Designing a nanobody against a polyketide cyclase / dehydrase and lipid transport protein from Bacteroidota

Target sequence: MKPINNSAPVKAEKSIIINSDIDKVWQILTDIDNWSNWNSDISKSKINGEIRKAQTFDWKTGGTKLHSEIHTYNPKNKFGWTGKVLGVYAIHNWNLTETENGTTVLVAESMEGFLAKLFRKSFQKTLENGMTNWLELMKKECEK

Starting nanobody, numbered sequentially along the chain: EVQLVESGGGLVQAGGSLRLSCVASGIDSNLPFMAWYRQPPGNERDWVATINGDEAKAADSVKGRFTVSRDNAKNTLYLQMNSLEPEDTATYYCWDFMEDIWGQGTLVTVSS

All structures and mutation effects described here are computed predictions, not measurements.

1. The binder's Asn52, in CDR2, lies against target Phe119 and hydrogen-bonds to Ser122. Does N52L strengthen or weaken the complex? It strengthens the predicted complex, and this candidate becomes the incumbent, the design that further mutations build on. Leu52 gives up the hydrogen bond but keeps Phe119, so its particular nonpolar shape probably suits that ring better.

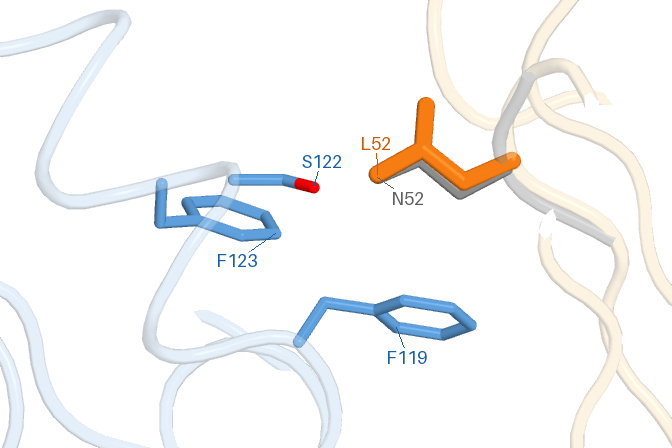
N52L, with the old side chain in gray, the new one in orange, and target Phe119, Ser122 and Phe123 in blue. Here and below, any dashes link polar atoms that lie close in one sampled model; the discussion ignores those that don't recur across predictions.

2. Ala58, also in CDR2, has no steady contact with the target. Is the binder worse than the incumbent after A58Y? No, it is predicted to bind about the same, and the incumbent stays. Tyrosine finds no lasting partner either, which may explain why its bulk matters so little.

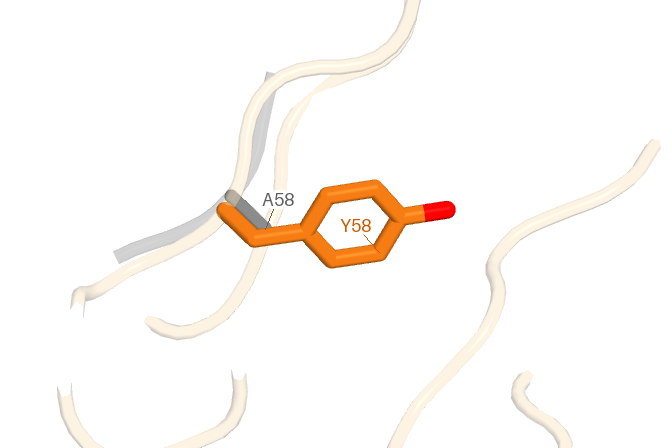
A58Y, with no target residue near enough to draw.

3. Phe97 in CDR3 nestles among target Thr64, Val85, Val88, Leu115 and Phe123. What does F97L do to recognition of the target? Predicted recognition suffers badly, so Phe97 stays. The binder can no longer be placed with confidence. Leucine is still hydrophobic, but perhaps too small to span this patch as the flat ring does.

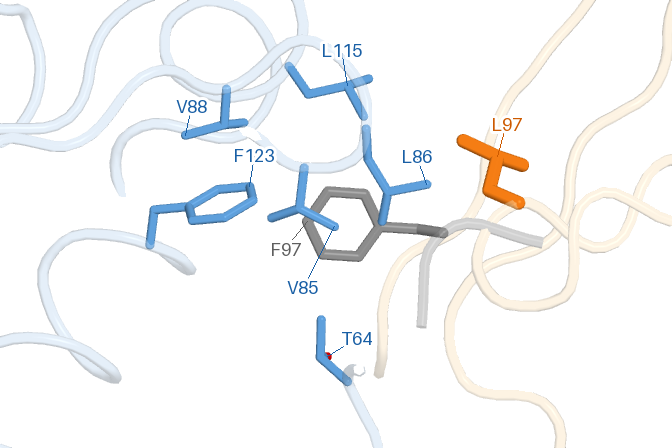
F97L amid target Thr64, Val85, Leu86, Val88, Leu115 and Phe123.

4. Phe33 in CDR1 meets target Leu115, Phe119 and Phe123. Does F33Y make the binder stick better? No, it makes modelled binding far worse and is dropped. No reliable arrangement of the complex emerges. The only addition is a hydroxyl, which may be costly to bury among these nonpolar side chains.

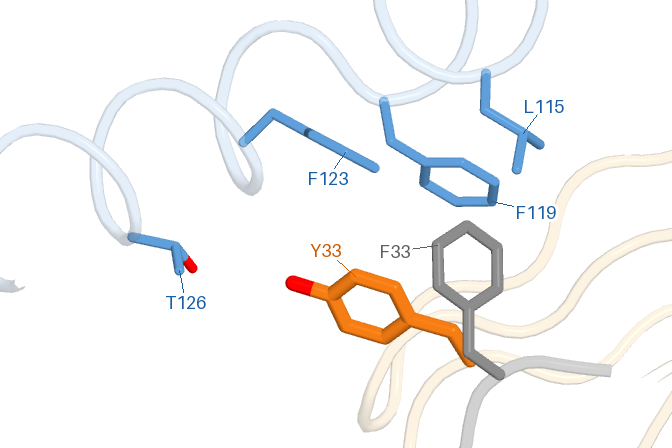
F33Y beside target Leu115, Phe119, Phe123 and Thr126.

5. Take the binder's Phe33 again, against the same hydrophobic cluster. What would you predict for F33N? Complex formation is predicted to be strongly disfavoured, and the incumbent stands. There is no dependable structure to inspect, but a short polar amide would plausibly leave the cluster poorly covered.

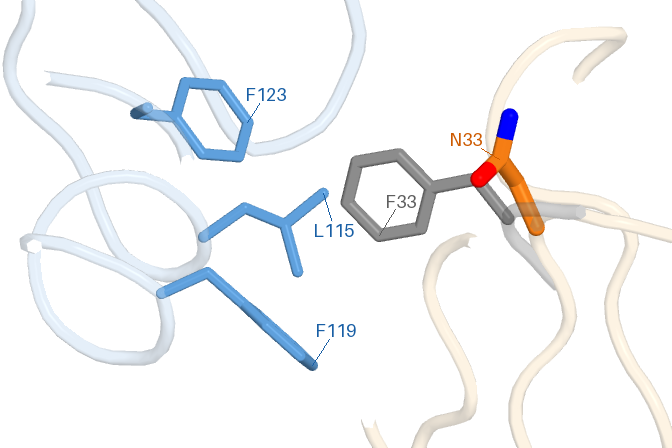
F33N beside target Leu115, Phe119 and Phe123.

6. The binder's Leu52 rests on target Phe119. Is binding enhanced by L52I? No, predicted binding is greatly diminished, and leucine remains. The candidate has no convincing docked position. Since these side chains are isomers, shape is the likely issue: isoleucine branches closer to the backbone and may fit the loop poorly.

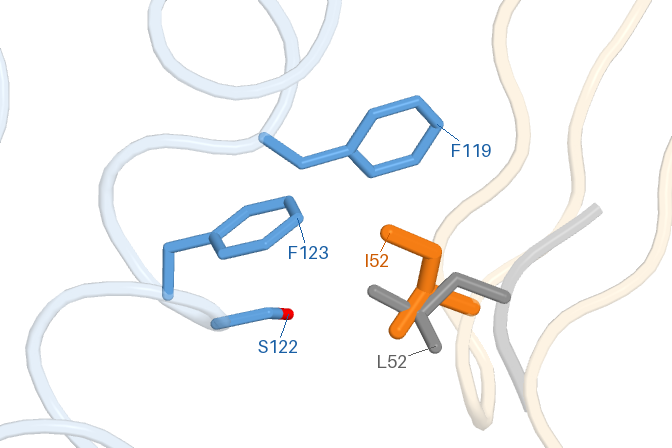
L52I near target Phe119, Ser122 and Phe123.

7. The binder's Lys57 touches target Leu118 and Phe119, its Phe97 covers the patch around target Val85 and Val88, and its Glu99 forms a salt bridge with target Lys60. Does K57V/F97Y/E99H strengthen or weaken the complex? It greatly weakens the predicted complex and is set aside. How this candidate would sit is uncertain. A shorter side chain at 57, a buried hydroxyl at 97 or the lost negative charge at 99 could each contribute.

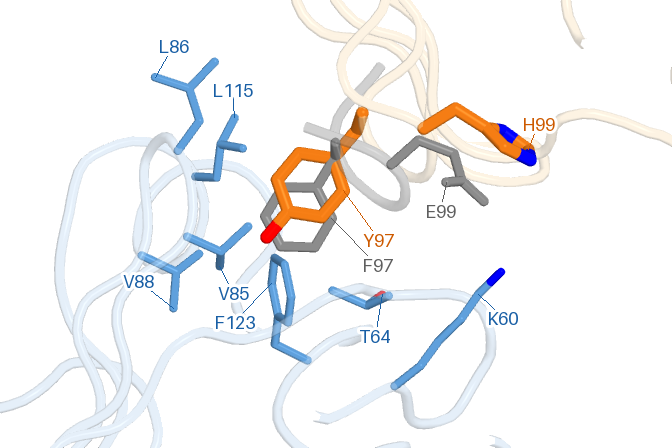
F97Y/E99H with target residues including Lys60, Val85, Val88 and Leu115.

8. The binder's Thr50 and Glu55 both touch target Phe119, while its Met98 lies on target Gly63 and Thr64 and makes a backbone-to-backbone hydrogen bond with Lys65. Is the binder worse after T50W/E55W/M98E? Yes, it is expected to bind far worse, and the incumbent holds. No trustworthy placement results. Two tryptophans may crowd Phe119, though their effect cannot be separated from that of the new charge at 98.

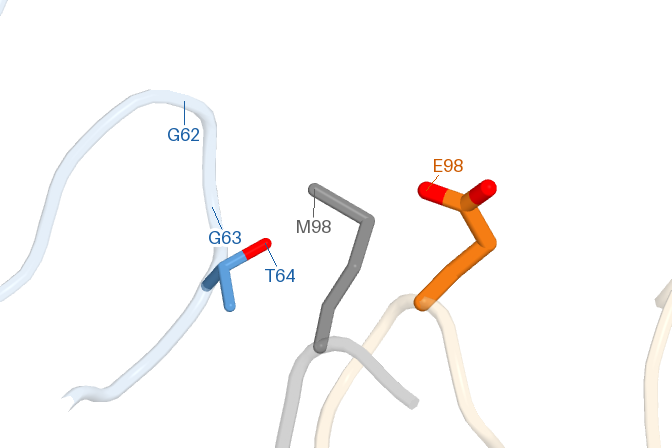
M98E beside target Gly62, Gly63 and Thr64.

9. The binder's Phe33 and Phe97 share target Leu115 and Phe123, and its Glu55 touches target Phe119. How does F33Y/E55A/F97M affect recognition? Predicted recognition suffers severely, and nothing is kept. The binding geometry is unresolved. F33Y was already very damaging alone, so we learn little about the other two mutations.

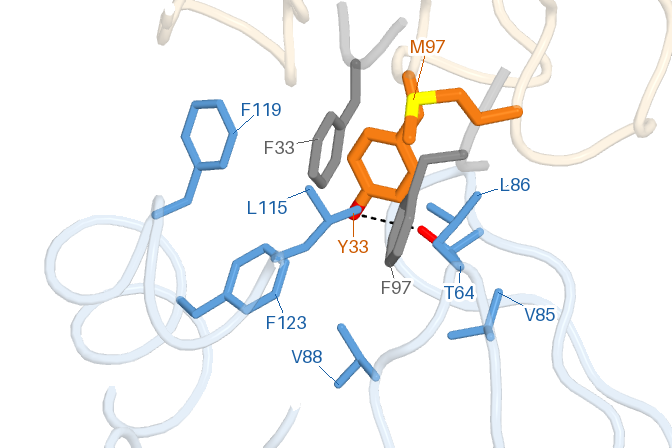
F33Y/F97M with target residues including Val85, Val88, Leu115, Phe119 and Phe123.

10. Return to the binder's Phe97, on the patch around target Val85, Val88 and Leu115. Does F97H make it stick better? No, computed binding is far worse, and phenylalanine stays. Again the complex cannot be modelled confidently. Histidine is flat but smaller and more polar; taken with F97L, this suggests that both size and hydrophobicity matter here.

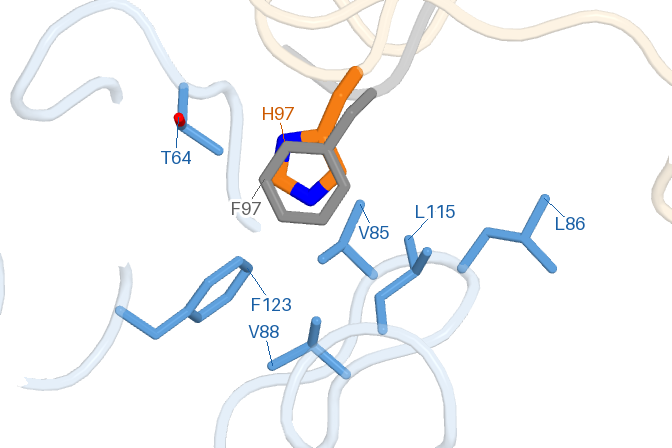
F97H amid target Thr64, Val85, Leu86, Val88, Leu115 and Phe123.

11. Asp100 in CDR3 has no lasting contact with the target. What do you predict for D100Q? Complex formation is predicted to be favoured, giving a new incumbent. Gln100 reaches target Val85, and the binder's Glu99 gains a salt bridge to target Lys65. Meanwhile, the binder's Trp95 and Phe97 lose touch with target Leu115 and Phe123, respectively. A longer, neutral side chain probably lies against valine more comfortably than a carboxylate can.

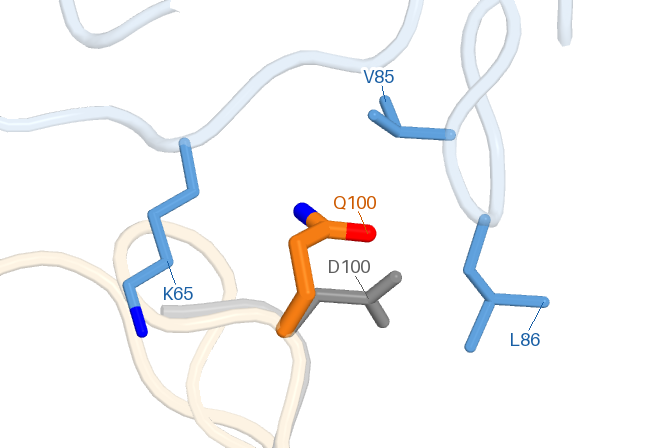
D100Q near target Lys65, Val85 and Leu86.

12. The binder's Leu52 still leans on target Phe119. Is binding enhanced by L52F? No, it is diminished in the prediction, so leucine is retained. Phe52 touches target Ser122 as well as Phe119, so the contacts alone do not explain the decline. The rigid ring may simply fit less well.

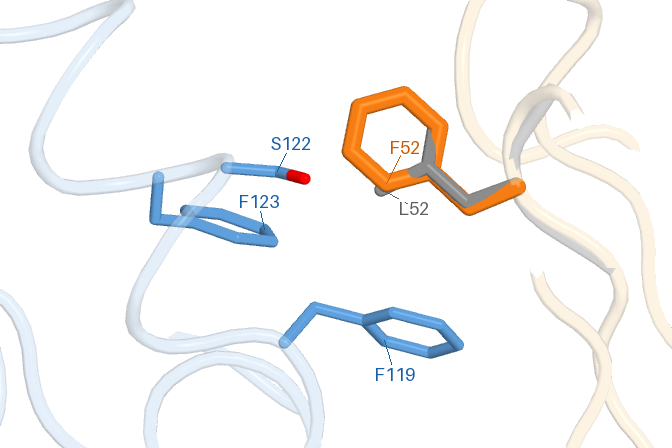
L52F near target Phe119, Ser122 and Phe123.

13. The binder's Gln100 lies against target Val85. Does Q100G strengthen or weaken the complex? It sharply weakens the modelled complex, and glutamine stays. Gly100 makes no steady contact, and the binder's Phe97 leaves target Thr64, Val85 and Val88 while picking up Leu86. Glycine's flexibility may unsettle CDR3, spreading the damage beyond the missing side chain.

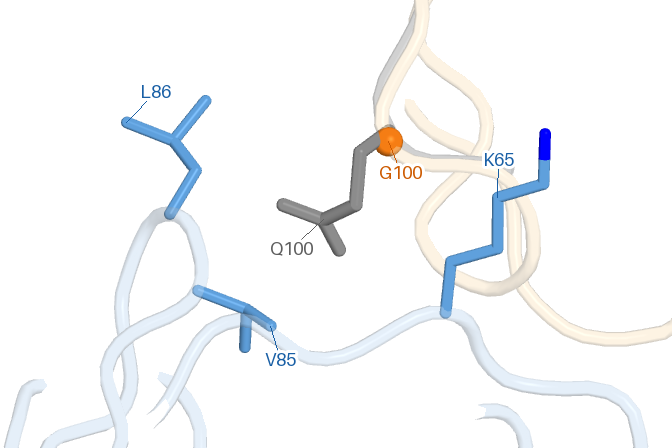
Q100G near target Lys65, Val85 and Leu86.

14. In the incumbent, Pro32 has no steady target contact, Phe33 touches target Leu115 and Phe123, and Met98 touches target Gly63 while pairing with the backbone of Lys65. Is the binder worse after P32N/F33M/M98H? No, it is predicted to bind better, and all three mutations are carried forward. Met33 adds target Phe119 to that position's contacts. His98 preserves the old interactions and adds a hydrogen bond to target Thr64, while Asn32 remains unengaged. Flexible nonpolar packing, the new bond or a change in CDR1 shape could each help, but none is tested alone.

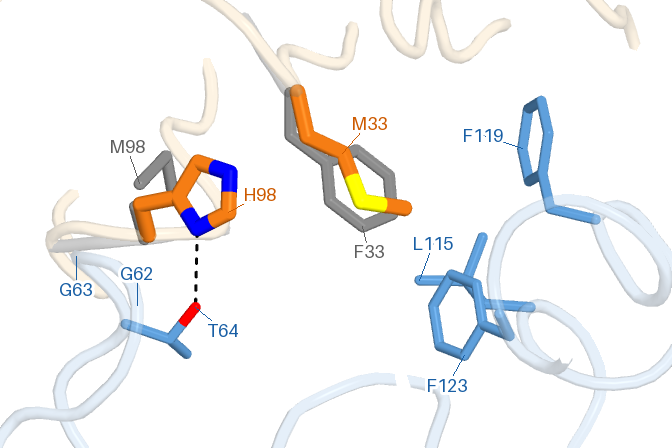
F33M/M98H with target Gly62, Gly63, Thr64, Leu115, Phe119 and Phe123.

15. The binder's Leu52 now touches target Phe119 and Phe123, its Glu55 touches Phe119, and its His98 hydrogen-bonds to target Thr64. What effect does L52D/E55W/H98Y have on recognition? Predicted recognition suffers greatly, and the incumbent remains. Asp52 keeps target Phe119 and bonds to Ser122 but loses Phe123, which the binder's Phe97 regains. Trp55 still meets target Phe119. Tyr98 keeps the backbone pairing but touches target Thr64 without a hydrogen bond. That loss and a charge beside aromatic rings are both plausible costs.

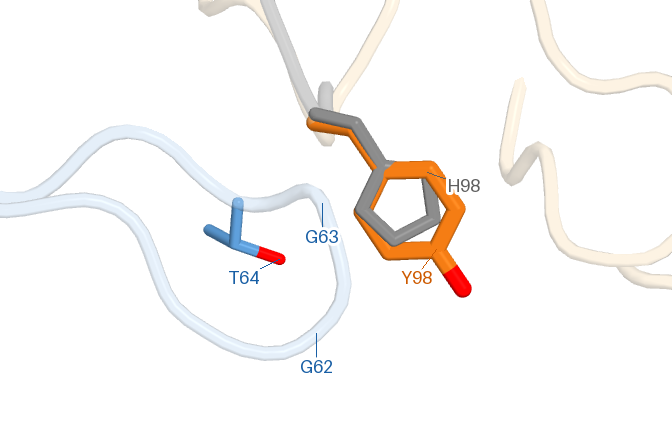
H98Y beside target Gly62, Gly63 and Thr64.

16. The binder's Ala58 has no steady partner, its His98 bonds to target Thr64 and the Lys65 backbone, and its Gln100 rests on target Lys65 and Val85. Does A58Y/H98M/Q100E make it stick better? No, expected binding is far worse, and the candidate is dropped. Tyr58 stays unengaged, Met98 only grazes target Gly63 and Thr64 without the backbone bond, and Glu100 moves to target Leu86. Despite new contacts elsewhere, the binder's Met33 loses target Phe119 and Phe123, and its Tyr37 loses target Leu86. The whole interface appears to shift, perhaps partly because position 100 is acidic again.

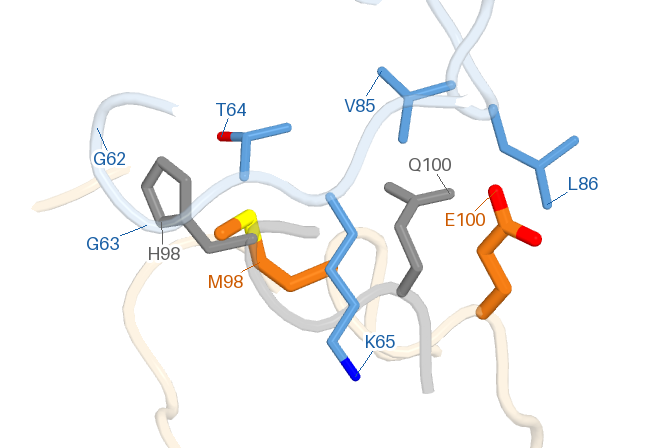
H98M/Q100E with target residues including Gly63, Thr64, Lys65, Val85 and Leu86.

17. The binder's Ser29 and Ala56 make no steady contacts, while its Met33 spans target Leu115, Phe119 and Phe123. What would you predict for S29A/M33F/A56I? It is predicted to leave complex formation essentially unaffected, so the incumbent stays. Ala29 and Ile56 find no partners, Phe33 retains only target Phe123, and the binder's Asp28 gains a salt bridge to target Lys60. Gains and losses may cancel, which cautions against treating methionine as essential at 33.

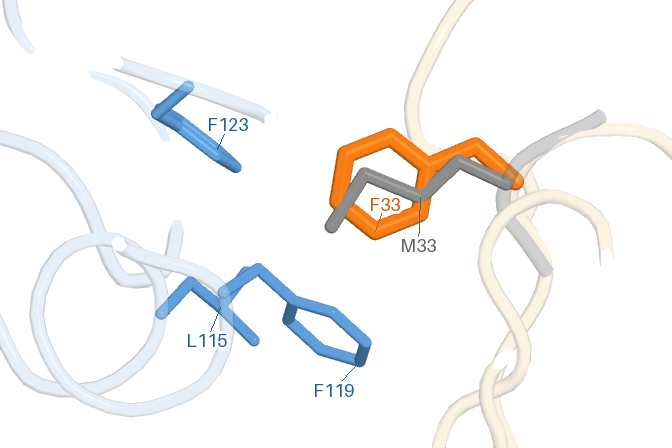
M33F beside target Leu115, Phe119 and Phe123.

The best design overall is candidate 14, which carries P32N/F33M/N52L/M98H/D100Q. Its interface is modelled with confidence, and it is predicted to bind far better than the starting nanobody.

Final sequence: EVQLVESGGGLVQAGGSLRLSCVASGIDSNLNMMAWYRQPPGNERDWVATILGDEAKAADSVKGRFTVSRDNAKNTLYLQMNSLEPEDTATYYCWDFHEQIWGQGTLVTVSS

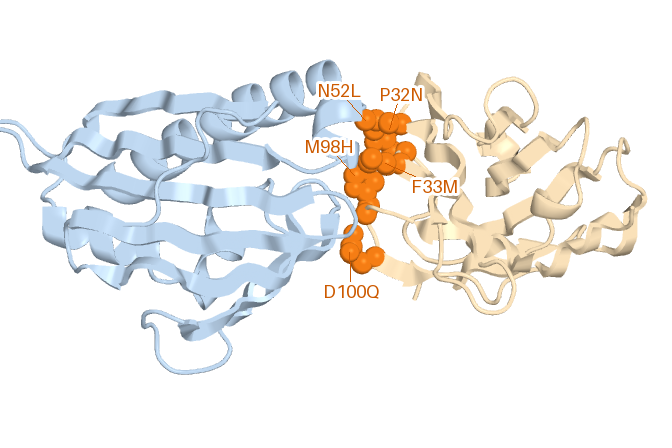
The final complex, with the target in pale blue, the binder in pale orange and the side chains that differ from the start as orange spheres.

What, then, does this target want? The predictions favour closely fitted nonpolar side chains over its Leu115, Phe119 and Phe123: methionine or phenylalanine at binder position 33, and leucine at 52. They also favour phenylalanine at 97, bridging target Val85, Val88 and Leu115. Around these, the binder's Tyr37, Trp95 and Trp102 meet target Leu86, and its Trp47 covers target Phe114 and Leu118, although no mutation tests them.

Along the target's more polar stretch, the favoured design pairs the backbone of binder position 98 with target Lys65, with histidine there also bonding to Thr64. The binder's Glu99 complements target Lys60 and Lys65, and its neutral Gln100 lies against target Val85.

The predictions argue against tyrosine or asparagine at 33, isoleucine or phenylalanine at 52, leucine or histidine at 97, and glycine or, less certainly, negative charge at 100. At the hydrophobic positions, they favour matching shape as well as chemistry, since even an isomer or one added hydroxyl can carry a large predicted cost.